The surface that the binder covers on its target, a bacterial ferredoxin III, is made of strands from the early part of the chain and several neighboring loops. All structures and effects on binding described here are a prediction model's estimates, and none has been measured.

Target sequence: MTTFTVKLPGGADWTPQFVGQINEDKCIGCGRCFKVCGRDVLALVGINDEGQRIAVDPDDDEDEEYERKIMTIANRDNCIGCEACSRICPKKCYTHGSAQV

Starting binder: KKKSASKAADKEALAKIVKQVMRVMRNNDKDTAKDLVETILDPGGYDDFDDDDIEDIVEIALDD

Computed backbone of the complex, before any changes:
């Protein structure tokens, strides 16, 4: 197993860190990660008072009544490994993993 | 590295990197290639690349 790493033109090594998991217990539903990741990797989910998970469009449903909102991974294959979501997350909810080749 | 005259060599090198990453992602989408170029340019220190330069890299990366 070899970790996929690329050498950037300046000589630095980059190992893309693809999104792994989001810690739902830490997530506050702020949407910052969704805004920095414009690739539809993430989807906001609302949890109502009955515990049901309902898909939320952050652009259209900001006034919806939910007990809380959490960020989930909808399209993992769209992730490019940039870690912007992890860097912006105020609660450090993310794990990431490298690709094996 | 050097002046804009070496930009063509840098575009080819960047396109090769993008191709490698997209293979790992199993994704051939043009928008993905563009996002990768932009993501790589920041840590690569290539602030002088404009939108035309990025498009050139994307085209090379998607070309077989």
């Amino acid at each position: 197993m070899t970790t996929f790493t690329v050498k950037l033109p300046g000589g630095a090594d980059w190992t893309p860190q693809f999104v792994g998991q989001i810690n739902e217990d830490k997530c506050i539903g702020c949407g910052r990660c969704f805004k920095v990741c414009g690739r539809d990797v993430l989807a906001l989910v609302g949890i109502n008072d009955e515990g049901q998970r309902i898909a939320v469009d952050p652009d259209d449903d900001e006034d919806e009544e939910y007990e809380r909102k959490i960020m989930t991974i909808a399209n993992r294959d769209n992730c490019i490994g940039c870690e912007a979501c992890s860097r912006i997350c105020p609660k450090k909810c993310y794990t990431h993993g490298s690709a094996q080749v | 590295k050097k002046k804009s005259a070496s930009k063509a060599a840098d575009k080819e090198a960047l396109a090769k990197i993008v191709k490698q990453v997209m293979r790992v992602m199993r994704n051939n989408d043009k928008d993905t290639a563009k996002d990768l170029v932009e993501t790589i340019l920041d840590p690569g220190g290539y602030d002088d690349f404009d939108d035309d330069d990025i498009e050139d890299i994307v085209e090379i990366a998607l070309d077989d």

On the target, the strands contribute V6, K7, L8, A12, D13, W14 and F18, and the loops contribute F4, P9, G10, R39, C79, I80, C82, A99 and V101. The starting binder, which the model cannot place reliably, is the first parent sequence. Each mutant is made from the current parent sequence and compared with it, and all replacements are in the binder.

## Mutant 1

T39I and P43V, both in helix 2, are together predicted to be beneficial. The binder now takes a defined position, with I39 against target W14, I80 and C82, and V43 against target L8 and W14. Nonpolar side chains plausibly suit this oily patch, and removing proline may steady the helix, though the two effects cannot be separated. This mutant becomes the parent sequence.

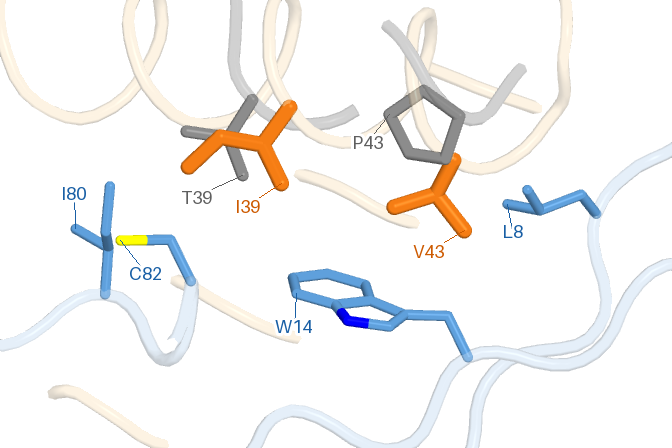
T39I and P43V near target L8, W14, I80 and C82, with old side chains in gray, new ones in orange and target residues in blue. Dashes in these pictures mark polar contacts in a single prediction; a bond that most other predictions lack is treated as absent in the text.

## Mutant 2

With L14N, V21I, V24I and D31S, the modelled interaction gets weaker. In the parent, binder L14 rests on target P9, V21 and V24 meet target F4, V24 also reaches F18, and D31 grazes R39. The mutant has no reliable placement. Added polarity at 14 or crowding at 21 and 24 could be responsible.

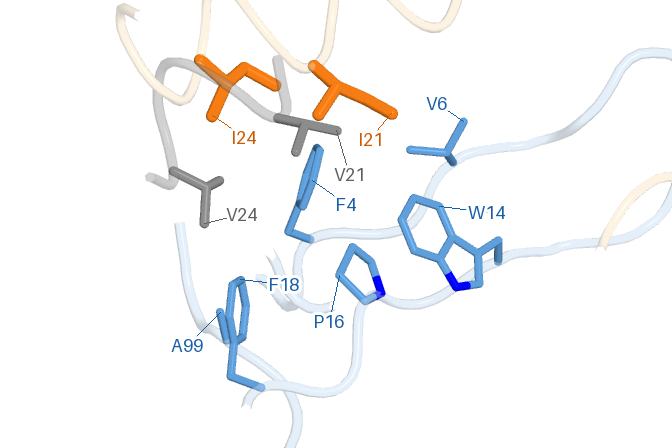
V21I and V24I with target F4, V6, W14, P16, F18 and A99.

## Mutant 3

The pair I17A and I40A is predicted to be neutral. Position 17 in helix 1 goes from lying against target V6 and L8 to only brushing that strand, while position 40 in helix 2 keeps target W14 but loses L8. Binder V21 gains target W14 and P16, which may offset the losses. The parent sequence is kept.

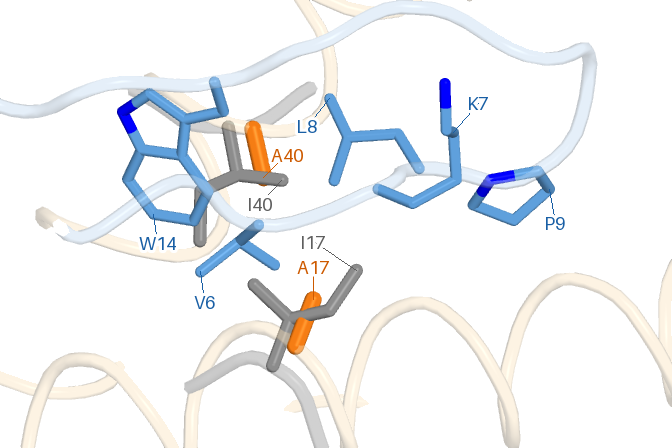
I17A and I40A with target V6, K7, L8, P9 and W14.

## Mutant 4

M25H with D35Y is strongly disfavored by the calculation. In the parent, binder M25 lies against target F18 and I80, and binder D35 forms a salt bridge with target R39. Histidine is more polar than methionine and tyrosine lacks the negative charge, so either could explain why the model no longer finds a convincing complex.

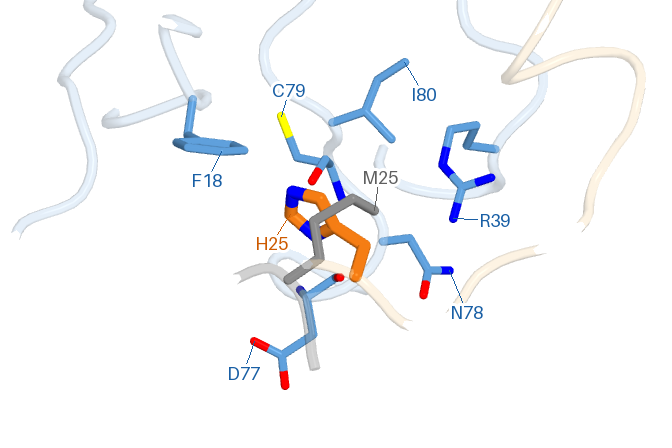
M25H with target F18, R39, D77, N78, C79 and I80.

## Mutant 5

I40F leaves the modelled interaction about as strong as before. The ring keeps isoleucine's contacts with target L8 and W14 and adds V6, but binder Q20 and V21 lose target F4. The extra bulk seems to redistribute contacts without a net gain, and it is not retained.

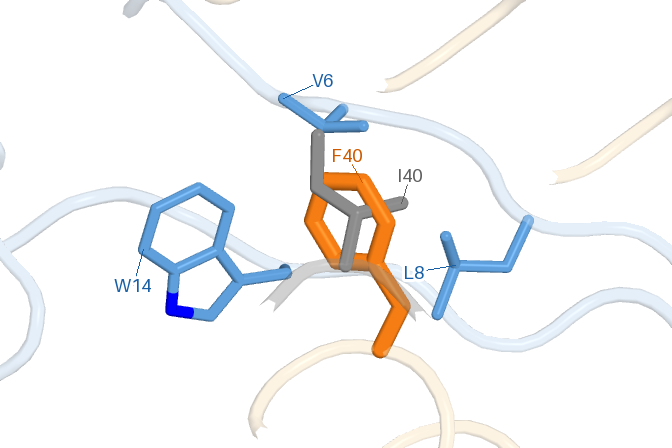
I40F with target V6, L8 and W14.

## Mutant 6

Combining D31E and I40H is predicted to be highly deleterious, and the binder's placement becomes uncertain. Binder D31 only skims target R39, and glutamate preserves its charge. The likelier cause is therefore the polar histidine where I40 meets target L8 and W14, although this mutant does not isolate it.

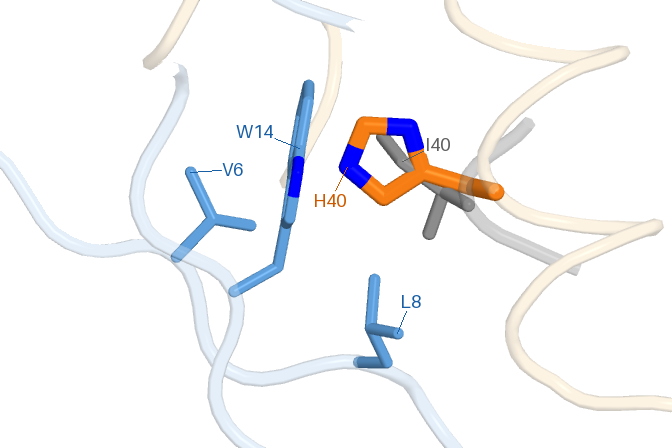
I40H with target V6, L8 and W14.

## Mutant 7

I40L is favored by the calculation. Leucine touches the same target residues, L8 and W14, and binder L36 gains W14, while binder Y46 loses a hydrogen bond to the backbone of target G10. Leucine branches farther from the backbone than isoleucine and suits helices well, so the benefit may lie in shape. L40 joins the parent sequence.

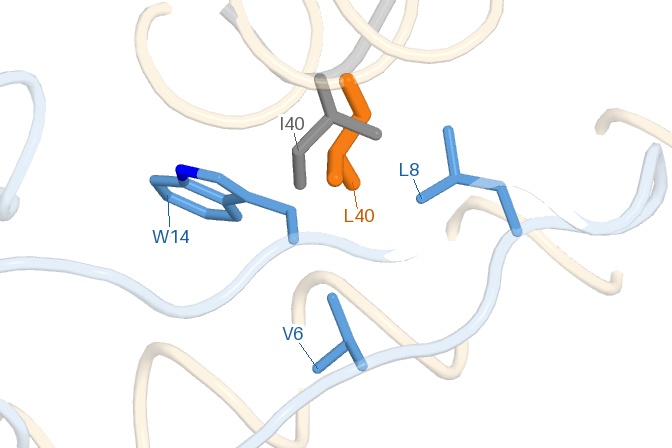
I40L with target V6, L8 and W14.

## Mutant 8

For L14M, the prediction is neutral. Leucine in helix 1 sits against target P9, whereas methionine makes only glancing contact. This position apparently tolerates a looser nonpolar fit, and the parent keeps L14.

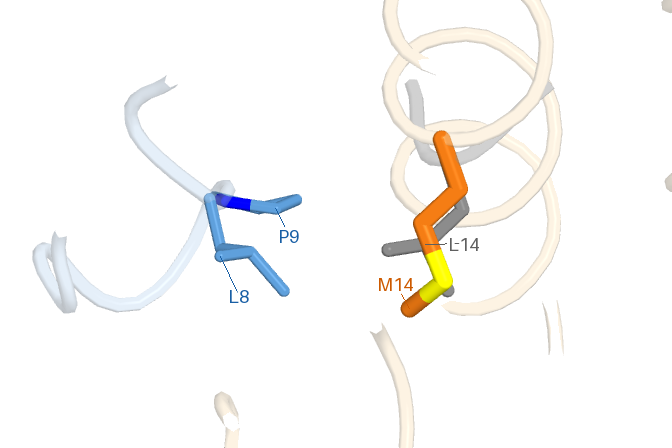
L14M with target L8 and P9.

## Mutant 9

A13K, D35N, L36Y and Y46L together make the modelled interaction much weaker, leaving no dependable binding geometry. In the parent, binder A13 and Y46 lightly touch the region of target P9, D35 pairs with target R39, and L36 contacts target W14 and I80. Losing the charge at 35 and enlarging 36 are both plausible causes.

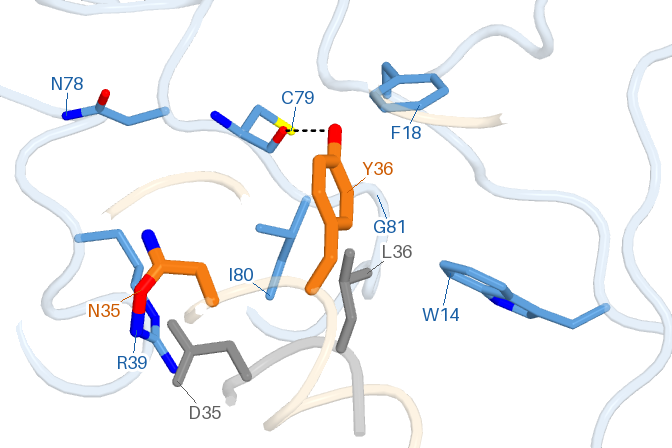
L36Y and D35N with target W14, F18, R39, N78, C79, I80 and G81.

## Mutant 10

I17A, now on its own, is predicted to be beneficial. Alanine keeps target V6 and gives up L8, while binder A13 gains target P9 and binder V21 gains target V6 and W14. A smaller side chain may let helix 1 settle closer. The neutral result of mutant 3 came with alanine at 40, where there is now leucine. A17 is carried forward.

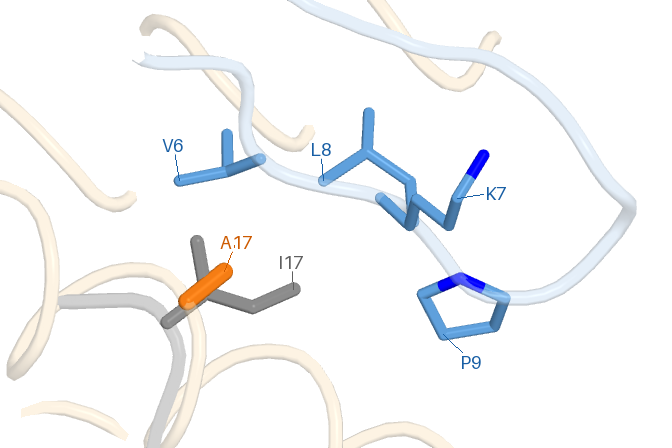
I17A with target V6, K7, L8 and P9.

## Mutant 11

The calculation disfavors L14I with V24Q. Position 14 still meets target P9, while position 24 keeps target F4 but exchanges F18 for A99. A polar amide may suit these aromatic rings less well than valine does, but the isoleucine could also contribute.

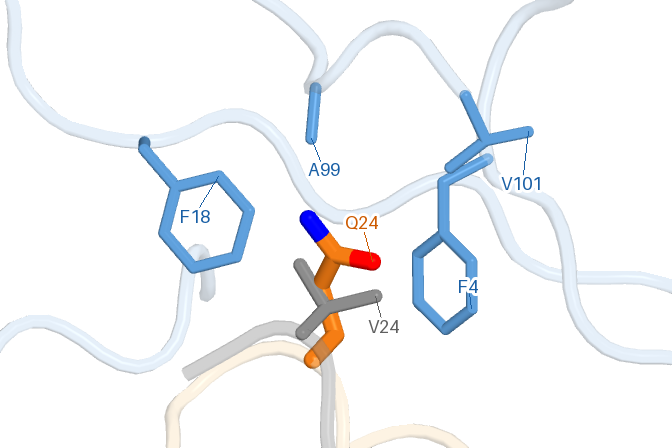
V24Q with target F4, F18, A99 and V101.

## Mutant 12

G44L is predicted to be deleterious. Glycine in helix 2 just grazes target L8 and A12, whereas leucine presses against L8 and P9. Meanwhile, binder L36 and I39 lose target W14, and binder V43 loses target L8. The new side chain seems to act as a wedge, gaining local contact at the expense of the rest of the helix.

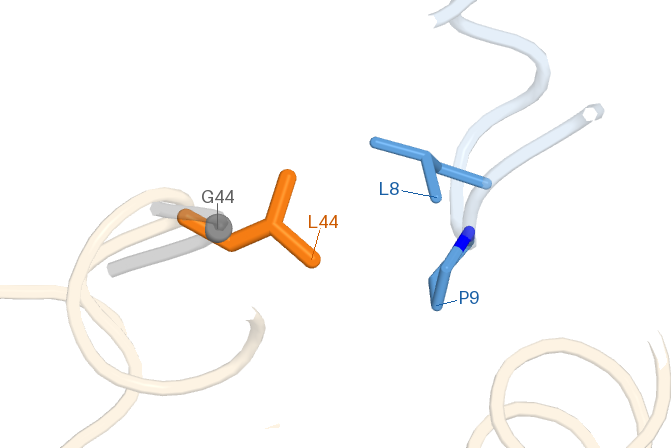
G44L with target L8 and P9, the old binder superimposed on the new pose.

## Mutant 13

With K30R and D64S, the modelled interaction gets stronger. Neither position 30 in helix 2 nor position 64 at the chain's end touches the target consistently, before or after, so contacts do not explain the gain. Both replacements enter the parent sequence.

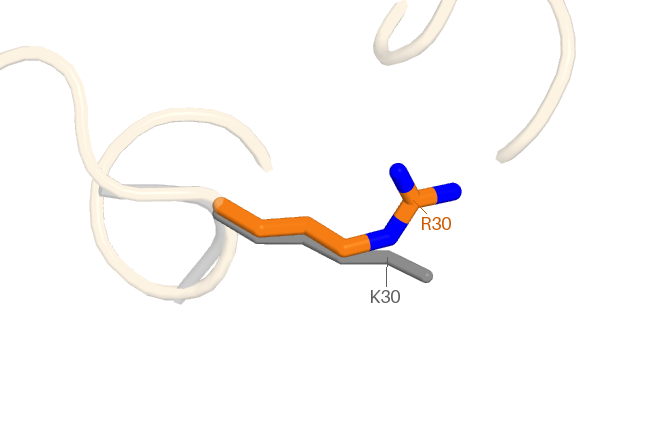
K30R, with no target residue close enough to be drawn.

## Mutant 14

V21M is strongly disfavored by the calculation. Methionine retains valine's contacts with target F4, V6 and W14 and extends to P16, but binder A17 loses target V6 and binder L36 loses target W14. The longer side chain probably overfills the space and holds both helices away.

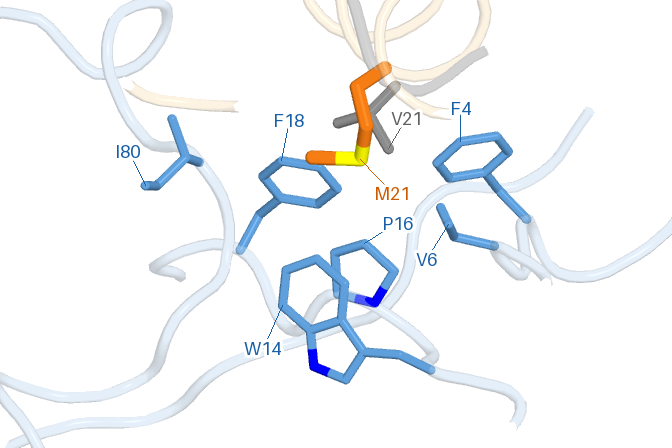
V21M with target F4, V6, W14, P16, F18 and I80.

## Mutant 15

N27K, in the loop between the helices, is predicted to be neutral. Asparagine lightly touches target R39, while lysine lies against target D77 and hydrogen-bonds to N78. Such peripheral polar contacts may gain little over contact with water, and the parent sequence is unchanged.

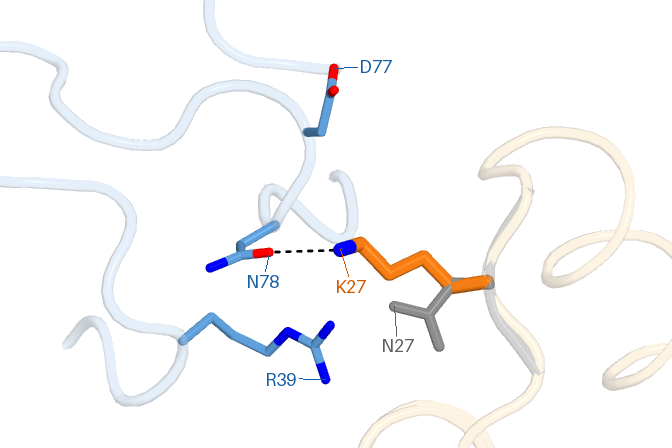
N27K with target R39, D77 and N78.

## Mutant 16

L14V, V21Y, I39V and L40R are jointly predicted to be very deleterious, and the model cannot settle on a complex. In the parent, binder L14 touches target P9, and V21, I39 and L40 all contact target W14. A large ring at 21 and a charge at 40 are likely liabilities, though no single replacement can be blamed.

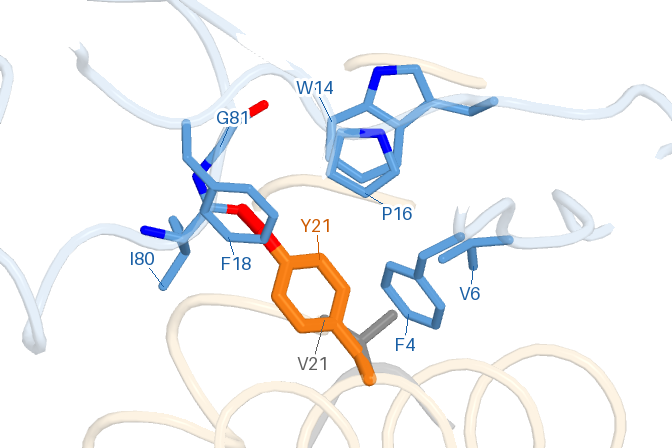
V21Y with target F4, V6, W14, P16, F18, I80 and G81.

## Mutant 17

The helix 1 replacements E12A, A13G, K19V and M25I are favored as a group. Positions 12 and 19 have no lasting target contact, glycine at 13 loosens the contact with target P9, and I25 meets target F18 and I80 as methionine did. Binder Y46 shifts its hydrogen bond from the backbone of target P9 to that of G10. The contacts offer no clear source for the gain, and all four replacements are carried forward.

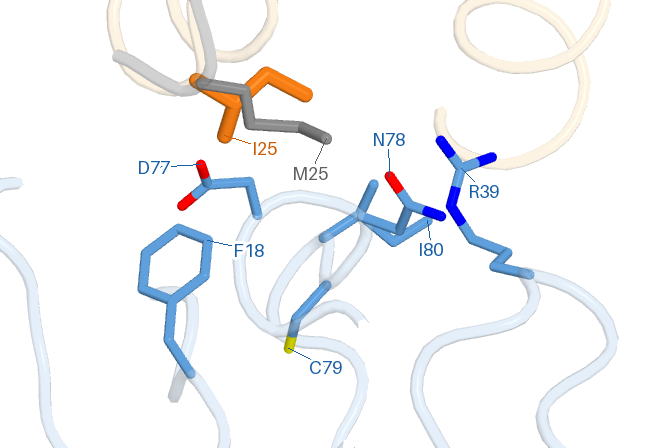
M25I with target F18, R39, D77, N78, C79 and I80.

## Mutant 18

L40Y makes the modelled interaction far weaker. Tyrosine still contacts target L8 and W14, but binder A17 and Q20 lose target V6, and binder V21 loses target W14. Since phenylalanine was tolerated in an earlier parent, ring size alone is an incomplete explanation. The hydroxyl, or a closer fit of helix 1 since I17A, may account for the difference.

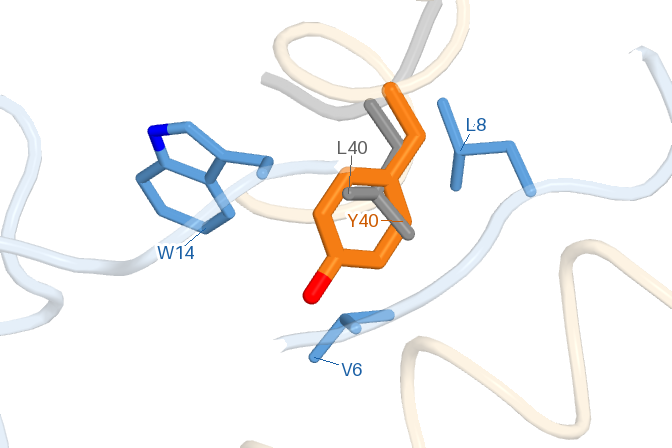
L40Y with target V6, L8 and W14.

## Mutant 19

For L36W, the predicted effect is strongly deleterious. Tryptophan keeps leucine's contacts with target W14 and I80 and adds a hydrogen bond to the I80 backbone. However, binder A17, Q20 and V21 all lose target V6, suggesting that the large ring displaces helix 1.

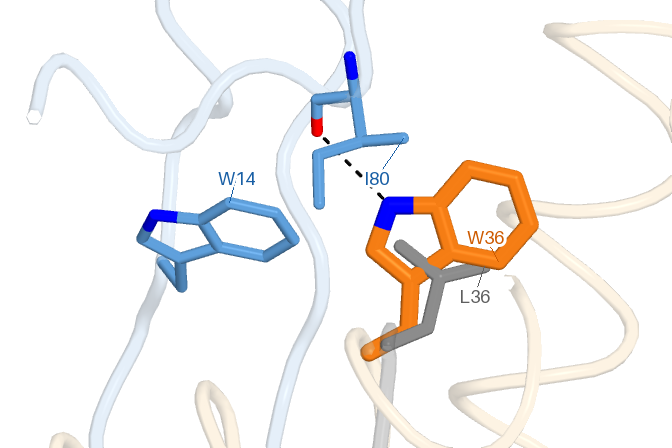
L36W with target W14 and I80.

## What the predictions favor

The best design is mutant 17, which has a confidently modelled interface and is predicted to bind far better than the starting binder.

Final binder: KKKSASKAADKAGLAKAVVQVMRVIRNNDRDTAKDLVEILLDVGGYDDFDDDDIEDIVEIALDS

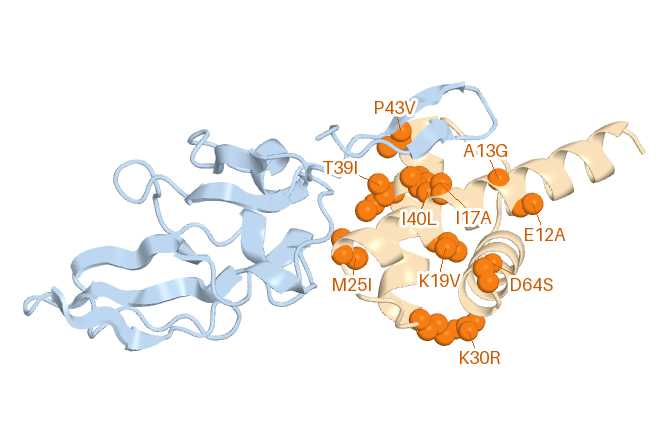
The final complex, with the target in pale blue, the binder in pale orange and side chains that differ from the start as orange spheres.

The predictions favor a close-fitting aliphatic face around target W14. From binder helix 2, L36 and I39 cover target W14 and I80, while L40 and V43 cover target L8 and W14. From helix 1, a small A17 meets target V6, a compact V21 spans F4, V6 and W14, and I25 meets F18 and I80. Binder L14 on target P9, and binder Q20 and V24 on target F4, extend this face.

At the rim, the preferred design keeps an acidic D35 and a hydrogen-bonding T32 beside target R39, and Y46 bonds to the backbone of target G10. None of these binder residues was replaced alone, so their individual value is uncertain.

The calculation disfavors extra bulk at binder positions 21, 36 and 44, and tyrosine at 40. Polar or charged side chains at 24, 25 and 40 also look best avoided, though that evidence comes from combined replacements. On this surface, a new contact is not expected to help if it costs the neighboring residues their fit against target V6 and W14.